A phenylalanine sits in a loop of our target, followed by a lysine and a tyrosine, offering a binder a flat, greasy ring with polar groups close by. The protein is NAD(P)H dehydrogenase subunit J from Bacillota, or possibly one domain of it.

Here is the target: MPGSSIPSTVIDGLKDKFPAIEVSENLTITVPEAELLSFMRELRDNPDYDFNFLTNLTAVDYPDNFTVIYNLVSFKYGYTLMAKVNLGKDEPAVSSLTSLWGSADWQEREVYDLFGIIFTGRHNLTRILLEDGFAGYPLRKDFQWVGGRE

And here is our starting binder, a nanobody: QVQLVESGGGLVQAGGSLRLSCAASGSISGINIMGWYRQAPGKERELVAAIDRGGYTEYADSVKGRFTISRDNAKNTVYLQMNSLKPEDTAVYYCNFMQIFITVDGVYNPRYWGKGTPVTVSS

Predicted starting complex, target first:
């Protein structure tokens, strides 16, 4: 399948700056949770990358972890990037990206409402789909990834 | 298999306004970004403005406050309202449409370009 490309120089630069990232054969980048915000800020702010759009933010409930999945686009260069963060299921939390992309606001609220993943460093992380008193998180065990295919 | 039809270019005096339109047709689905590039003679093509399906926008610094991008998702049409035009805005303006497909194997994003519409701003 043809897809967006990221030149090898972009990948190499990211690995140099963030040596703990793992890049799969399909160019999915797994980022340690502690480095997520700085990694994403580099993608948005470096003019050689210019990832101006967060086009999708979703989560998957695997047996041993949650995975948050991010899809980013550099419209200027035509780059696309899929990033993942793995979270343990005890008090799952990850840095909010609302400081970087406005589109993160509603998508993080949706993921919180449906999975109970906390997005730290933002305000107004309240339920938008379900009542505040609703018990549990309806997509934790039966999640189907609606933004792509597994 | 996306076709783009641009309109709205022309000659205008400095300080004037133009509105560009670009209608996309064909196999349009899912996540997409529409935008405008421009290329002045002897210069590289540069991004002017882009807008995603949810209405989030990006602008080149040189046009912020003067240009406004908008879209009508029902018509798959993007608009660029260009106000307070300057001679430096003289260029051929190109519509661009990027479709984003997310698969288990990764992301791919075919891009489509319009033919371009010339804009000339006289002093």
């Amino acid at each position: 399948m043809p897809g967006s490309s990221i030149p090898s120089t972009v990948i190499d630069g990211l690995k140099d700056k963030f040596p703990a990232i793992e890049v799969s054969e399909n160019l999915t980048i797994t980022v340690p949770e502690a480095e997520l915000l700085s990694f994403m800020r580099e993608l948005r702010d470096n003019p050689d990358y210019d990832f101006n759009f967060l086009t999708n933010l979703t989560a998957v409930d695997y047996p041993d972890n949650f995975t948050v999945i991010y899809n980013l686009v550099s419209f200027k260069y035509g780059y696309t990037l899929m990033a993942k963060v793995n979270l343990g299921k005890d008090e799952p939390a990850v840095s909010s990206l609302t400081s970087l992309w406005g589109s993160a606001d509603w998508q993080e609220r949706e993921v919180y409402d449906l999975f109970g993943i906390i997005f730290t460093g933002r305000h107004n992380l309240t339920r938008i789909l379900l009542e505040d008193g609703f018990a549990g998180y309806p997509l934790r065990k039966d999640f189907q990834w609606v933004g792509g295919r597994e | 298999q996306v076709q783009l039809v641009e309109s709205g270019g022309g000659l205008v005096q400095a300080g004037g306004s133009l509105r560009l339109s670009c209608a996309a047709s064909g196999s349009i689905s899912g996540i997409n970004i529409m935008g405008w590039y421009r290329q002045a003679p002897g210069k590289e093509r540069e991004l002017v403005a882009a807008i995603d399906r949810g209405g989030y926008t990006e602008y080149a610094d040189s046009v912020k406050g003067r240009f406004t991008i908008s879209r009508d998702n029902a018509k798959n049409t993007v608009y660029l309202q260009m106000n307070s035009l300057k001679p430096e805005d003289t260029a051929v303006y190109y519509c661009n449409f990027m479709q984003i497909f997310i698969t288990v194997d990764g992301v791919y994003n075919p891009r489509y370009w319009g033919k371009g519409t010339p804009v000339t701003v006289s002093s």

Every structure and effect on binding here is a computed estimate, presumably sensible, but never measured. Residues are numbered sequentially along each chain, without an antibody scheme. Each candidate changes the binder and is compared with the parent sequence, the best design up to that point.

We begin in the binder's CDR3 loop with isoleucine 102 to valine. The starting design has no dependable placement on the target, so Ile102 has no known partners. True or false: this change boosts predicted affinity? False; it stays about level. The candidate is just as unsettled, and removing one carbon presumably offers nothing to anchor it.

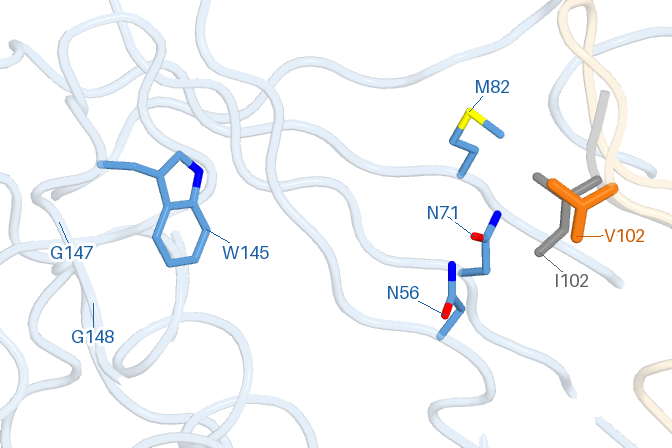
Isoleucine 102 to valine near the target's Asn56, Asn71 and Met82, with the old side chain gray, the new one orange and target residues blue. Only one of the repeated predictions is pictured each time, with dashes for its possible hydrogen bonds; the discussion ignores those that don't recur across predictions.

Take two CDR3 changes, threonine 103 to tyrosine and tyrosine 108 to leucine, where neither old residue has an established contact. Is the pair an upgrade? No, the prediction is more of a sidegrade. One position gains an aromatic ring and another loses one, but no reliable binding arrangement emerges.

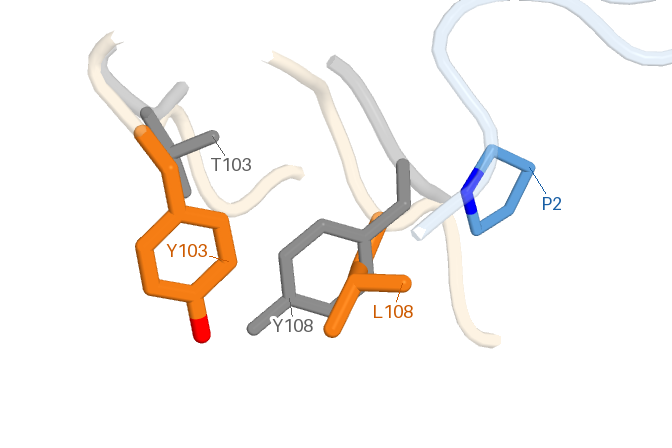
Threonine 103 to tyrosine and tyrosine 108 to leucine with the target's Pro2, the parent overlaid on the candidate's pose.

Consider valine 107 to leucine, at another CDR3 position without assignable partners. How does it fare against the parent sequence? About equally, in the prediction. The longer hydrophobic side chain still leaves the binder's placement uncertain, so there are no contacts to interpret.

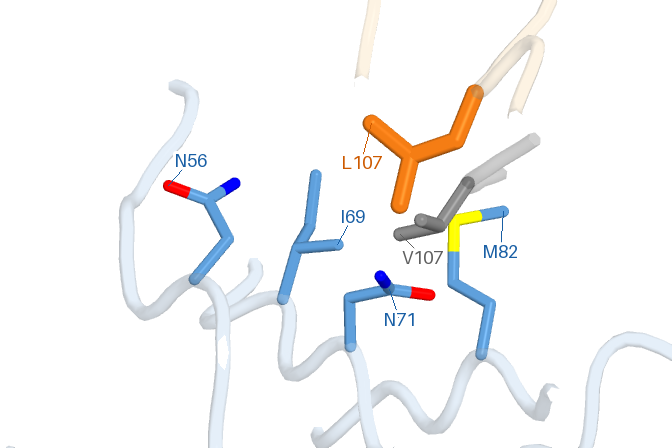
Valine 107 to leucine near the target's Ile69, Asn71 and Met82, the parent overlaid on the candidate's pose.

Now pair glutamate 58 to asparagine, in CDR2, with tyrosine 108 to arginine, in CDR3. Neither old residue has a known contact. Would you tell a colleague this is the better binder? Yes, it is predicted to be, and it becomes the parent sequence. The binder settles into place, with Asn58 against the target's Asn52 and Phe53, and Arg108 against its Met1. Removing a negative charge near the target's Asp50 may help, but we cannot divide the credit between the changes.

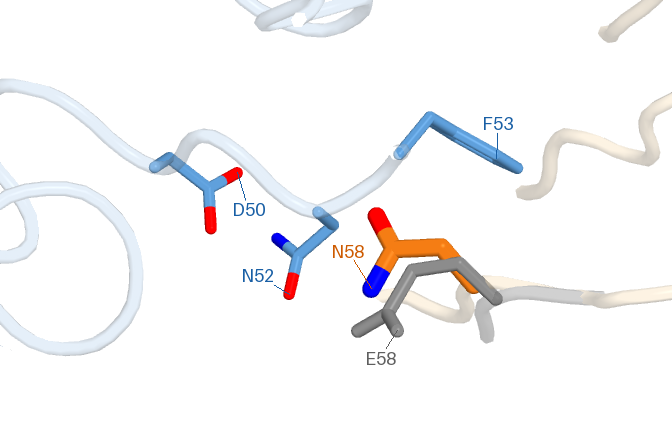
Glutamate 58 to asparagine beside the target's Asp50, Asn52 and Phe53.

In CDR3, the backbone of Asp105 hydrogen bonds to the target's Asn26. With aspartate 105 to glutamate, do we keep, gain or lose binding? We are likely to keep it, and the parent sequence stands. Glu105 makes a backbone-to-backbone hydrogen bond with the target's Met1 instead, plausibly an even trade.

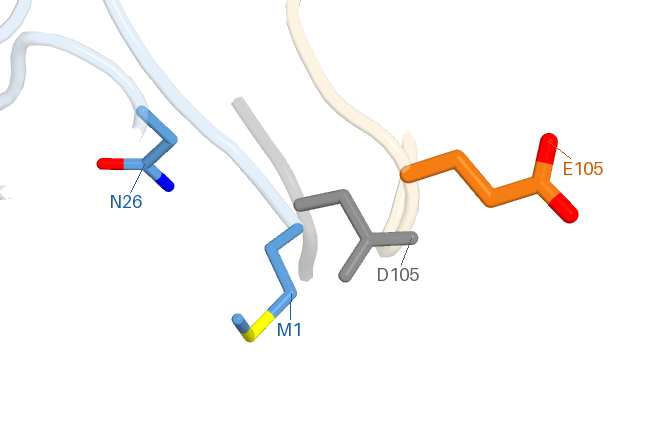
Aspartate 105 to glutamate with the target's Met1 and Asn26.

The binder's Asn58 rests against the target's Asn52 and Phe53. True or false: asparagine 58 to leucine raises predicted affinity? False; it falls sharply, and the binder loses its settled position. Leucine is similar in size but cannot hydrogen bond through its side chain, which suggests that this spot prefers a polar amide.

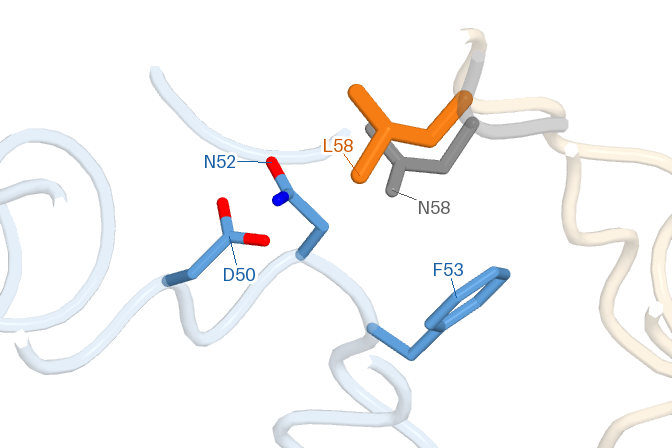
Asparagine 58 to leucine near the target's Asp50, Asn52 and Phe53, overlaid on the parent's pose.

Ile100, in CDR3, leans on the target's Val73. Is isoleucine 100 to histidine an upgrade? No, it is a large predicted downgrade, with no trustworthy placement left. A flat, polar ring is probably a poor substitute for a branched hydrocarbon against valine.

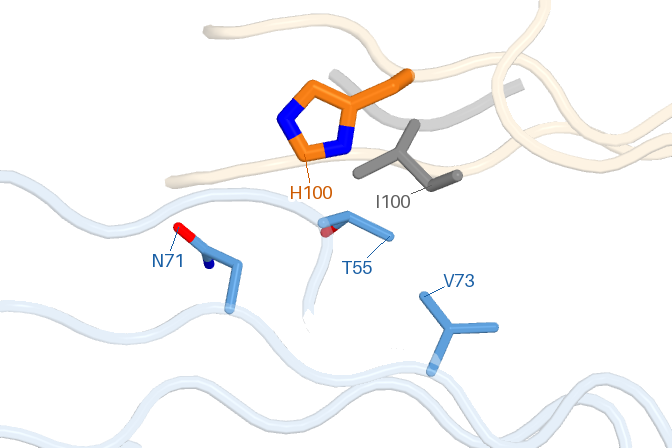
Isoleucine 100 to histidine near the target's Thr55, Asn71 and Val73, overlaid on the parent's pose.

Next come tyrosine 56 to lysine, in CDR2, and aspartate 105 to serine. Tyr56 lies against the target's helical Gly102 and Ser103, hydrogen bonding to the glycine's backbone, while Asp105 has its backbone bond to the target's Asn26. How does this candidate fare? Far worse, by prediction, and its position becomes uncertain. Lysine lacks the ring that covers the helix and serine lacks aspartate's charge; either could be responsible.

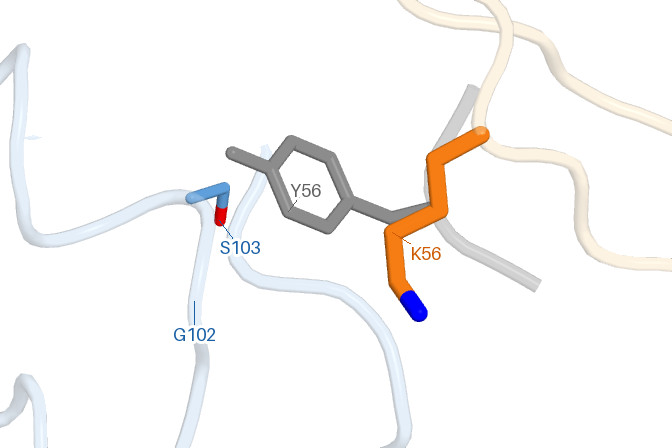
Tyrosine 56 to lysine beside the target's Gly102 and Ser103.

Suppose tyrosine 56 to lysine comes with asparagine 109 to proline. Tyr56 has those same helix contacts, and Asn109, in CDR3, touches the target's Thr80 and hydrogen bonds to its Gly78 backbone. Is this the better binder? No, it is predicted to be much poorer, again with no settled position. The shared lysine is a suspect, but we never see it alone, and proline restricts the backbone and cannot donate a hydrogen bond.

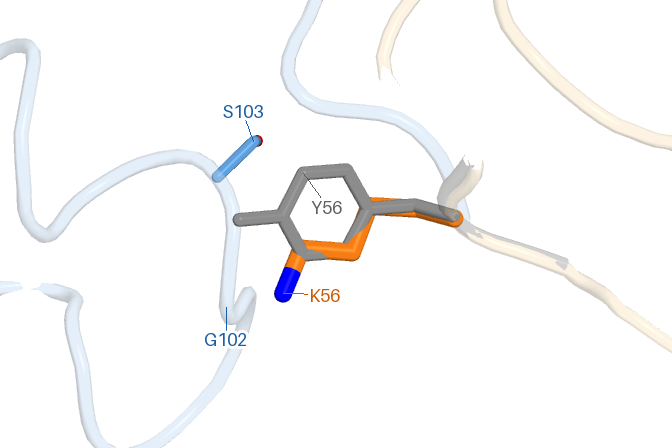
Tyrosine 56 to lysine near the target's Gly102 and Ser103, overlaid on the parent's pose.

Gly106, in CDR3, only grazes the target's Asn26 and Met82. Does glycine 106 to threonine keep, gain or lose binding? It is likely to gain, and we carry it forward. The binder shifts, and Thr106 rests on the target's Met1 and Pro2. The binder's Val107 forms a backbone-to-backbone hydrogen bond with Pro2, and its Asn58 hydrogen bonds to the target's Asn52. Ile100 replaces Ile31 against the target's Thr55. Threonine probably adds contact surface while steadying a flexible loop.

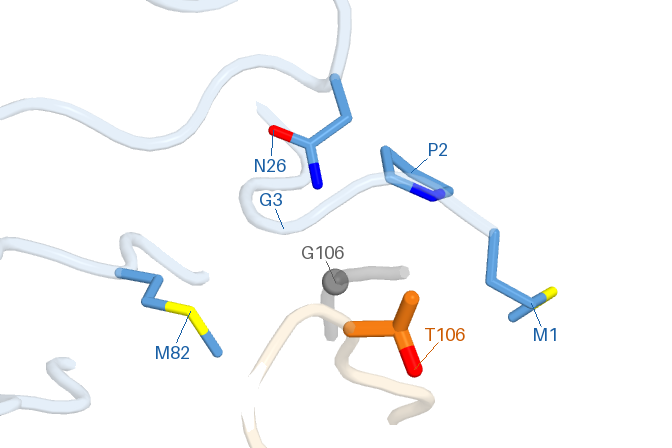
Glycine 106 to threonine among the target's Met1, Pro2, Asn26 and Met82.

With the binder's Ile100 now on the target's Thr55, try isoleucine 100 to proline. True or false: predicted affinity goes up? False; it drops steeply. Pro100 touches the target's Val73, and Ile102 picks up its Met82, but Asp105 loses its bond to Asn26, Thr106 leaves Met1 and Val107 leaves Thr80. Proline's rigid backbone may misdirect the rest of the loop.

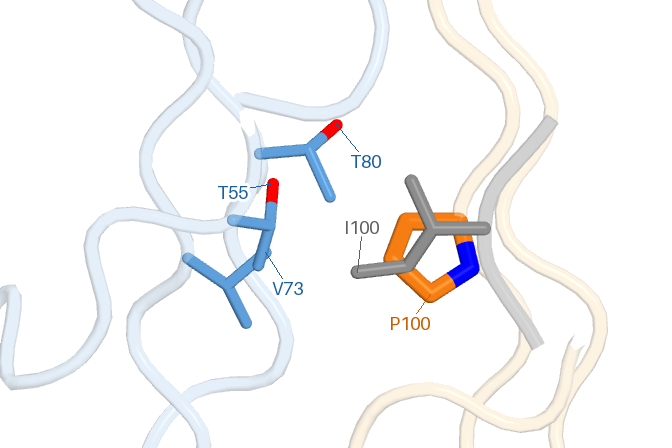
Isoleucine 100 to proline with the target's Thr55, Val73 and Thr80.

Phe101, in CDR3, has no lasting contact with the target. Is phenylalanine 101 to tyrosine an upgrade? Yes, a predicted upgrade, and our new parent sequence. Tyr101 has no lasting partner either, so its own contacts cannot explain this. Elsewhere, the binder's Ile31 regains Thr55, its Met98 meets Gly78, and its framework Tyr37 hydrogen bonds to the backbone of Lys76. In exchange, Asn58 loses its bond to Asn52, Ile100 leaves Thr55, and Arg111 stops pressing on Phe75.

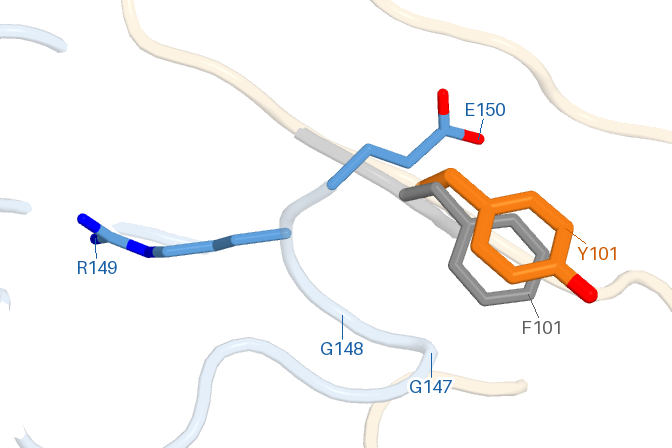
Phenylalanine 101 to tyrosine near the target's Gly147, Gly148, Arg149 and Glu150.

Return to aspartate 105 to glutamate. In this parent sequence, Asp105 has both its backbone bond to the target's Asn26 and a salt bridge with its Lys84. How does the candidate fare? Far worse, the prediction says. Glu105 retains both interactions, so the contacts leave the loss unexplained. Perhaps the extra carbon, tolerated earlier, fits poorly now that the binder has shifted.

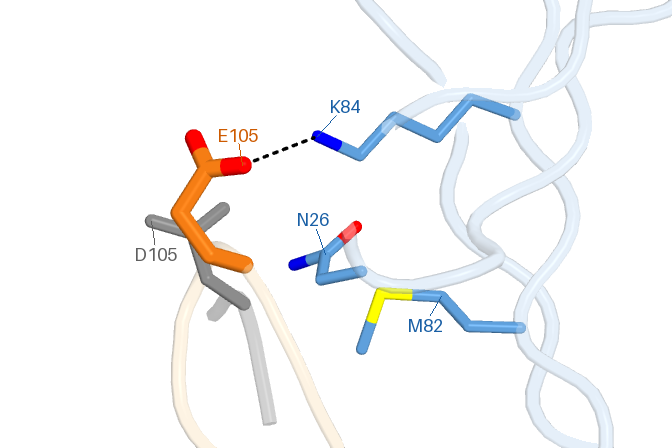
Aspartate 105 to glutamate with the target's Asn26, Met82 and Lys84.

Combine valine 104 to isoleucine with aspartate 105 to glutamate. Val104, in CDR3, just brushes the target's Met82, and Asp105 engages its Asn26 and Lys84. Would you call this the better binder? No, it is predicted to be far poorer. Ile104 still only brushes Met82, while Glu105 keeps the backbone bond but loses the salt bridge, and several contacts elsewhere rearrange. Glutamate alone already costs heavily, so we can say only that isoleucine does not rescue it.

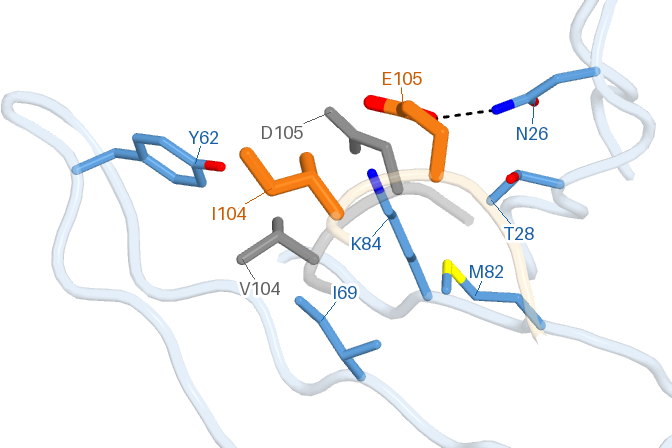
Valine 104 to isoleucine and aspartate 105 to glutamate near the target's Asn26, Met82 and Lys84.

The binder's Ile102 now lies against the target's Asn56 and Asn71. Does isoleucine 102 to valine keep, gain or lose binding here? It is likely to lose a great deal. Valine touches both asparagines, but the binder's Ile31, Tyr37 and Met98 lose their respective contacts with Thr55, Lys76 and Gly78, while Ile100 gains Thr55 and Arg111 gains Phe75. The missing carbon may matter only once the binder has a defined seat, which would explain its earlier neutrality.

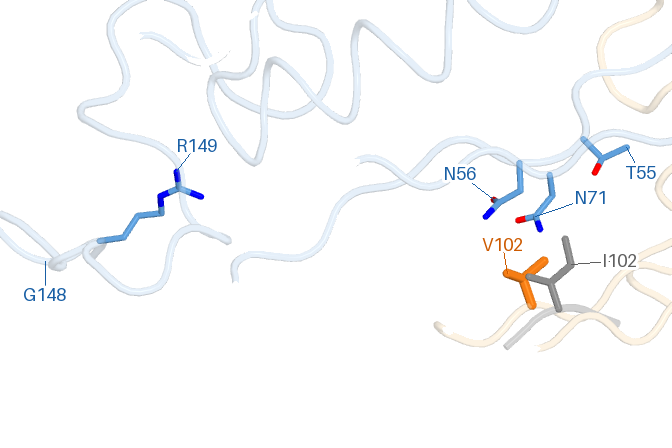
Isoleucine 102 to valine beside the target's Thr55, Asn56 and Asn71.

Ile31, in CDR1, sits on the target's Thr55. True or false: isoleucine 31 to serine strengthens predicted binding? False; it weakens greatly. Ser31 scarcely reaches Thr55, and is probably too small and polar to cover the threonine's methyl group.

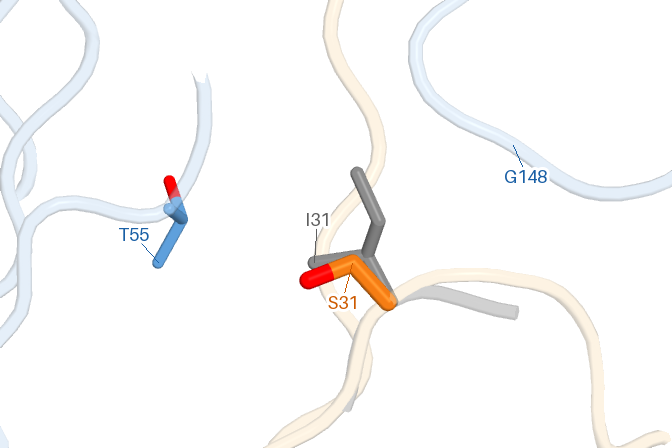
Isoleucine 31 to serine with the target's Thr55 and Gly148.

The binder's Tyr101 has no persistent partner on the target. Is tyrosine 101 to lysine an upgrade? No, a large predicted downgrade. Lysine finds no partner either, and the only new contact is the binder's Val107 on the target's Met82. That does not account for the loss, though an aromatic ring may help shape the loop.

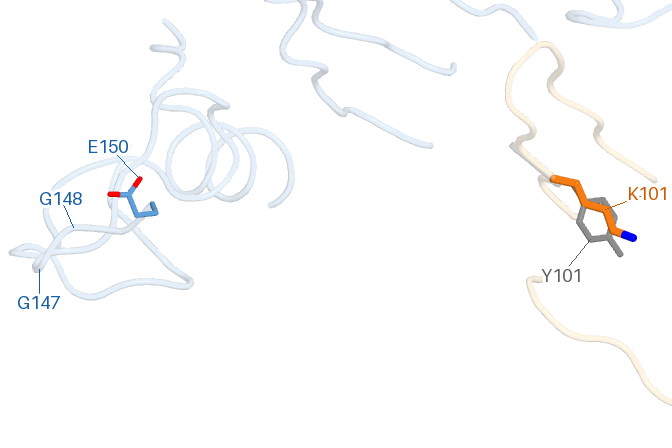
Tyrosine 101 to lysine near the target's Gly147, Gly148 and Glu150.

Consider serine 29 to alanine, in CDR1, with valine 104 to isoleucine. Ser29 has no regular target contact, and Val104 grazes the target's Met82. How does the pair fare? Far worse in the prediction. Ala29 finds no partner, while Ile104 reaches the target's Val60 and Ile69. The binder's Asn58, Ile100 and Arg111 gain contacts, but Ile31 leaves Thr55, and both Met98 and Asn109 lose their hold on Gly78. The larger side chain may pull CDR3 aside, although the alanine could also contribute.

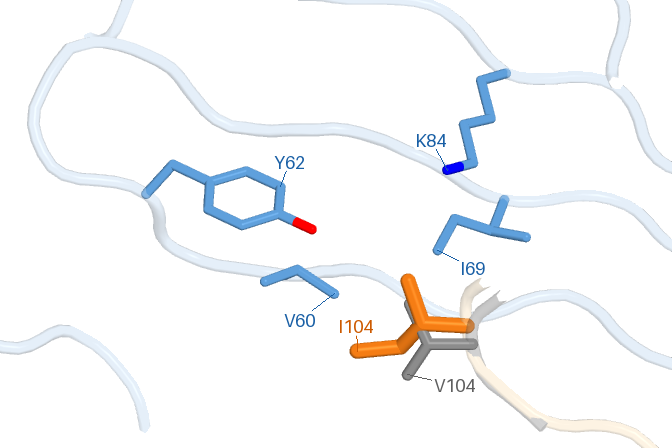
Valine 104 to isoleucine among the target's Val60, Tyr62, Ile69 and Lys84.

The best design overall carries glutamate 58 to asparagine, phenylalanine 101 to tyrosine, glycine 106 to threonine and tyrosine 108 to arginine. It is predicted to bind far better than the start, with moderate confidence in its interface.

Its sequence is: QVQLVESGGGLVQAGGSLRLSCAASGSISGINIMGWYRQAPGKERELVAAIDRGGYTNYADSVKGRFTISRDNAKNTVYLQMNSLKPEDTAVYYCNFMQIYITVDTVRNPRYWGKGTPVTVSS

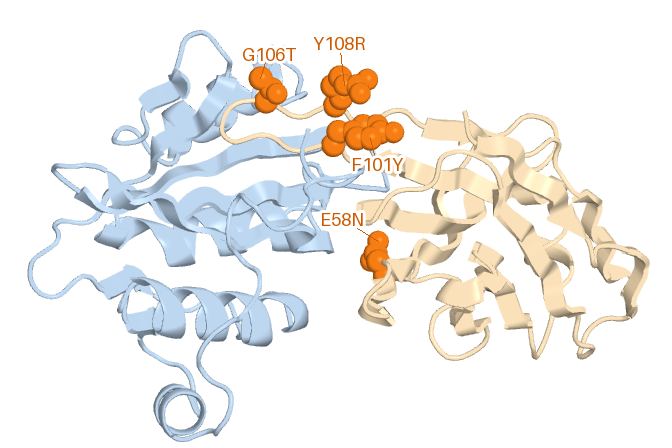
The whole final complex, with the target pale blue, the binder pale orange and the side chains that differ from the start as orange spheres.

So what does this target want? The predictions favor surrounding its Phe75, the ring we began with, and nearby Phe53 and Val73 with largely hydrophobic side chains, including the binder's Ile33, Tyr37, Leu47, Ala50 and Met98. The binder's Tyr37, Asn109 and Arg111 add hydrogen bonds to the backbone of the target's Phe75 loop, and Tyr56 adds one at the helix. Most of these positions are never varied, and Tyr56 and Asn109 only in pairs.

The firmer preferences are for isoleucine at binder positions 31, 100 and 102, against the target's Thr55, Val73 and two asparagines, and for a neutral amide at 58 beside its Asn52 and Phe53. The predictions also favor tyrosine at 101, a short acid at 105 facing the target's Lys84, and threonine at 106, which joins Arg108 on the target's Met1. They argue against shrinking the isoleucines at 31 and 102, putting histidine or proline at 100, leucine at 58 or lysine at 101, and lengthening the acid at 105 once the loop is seated.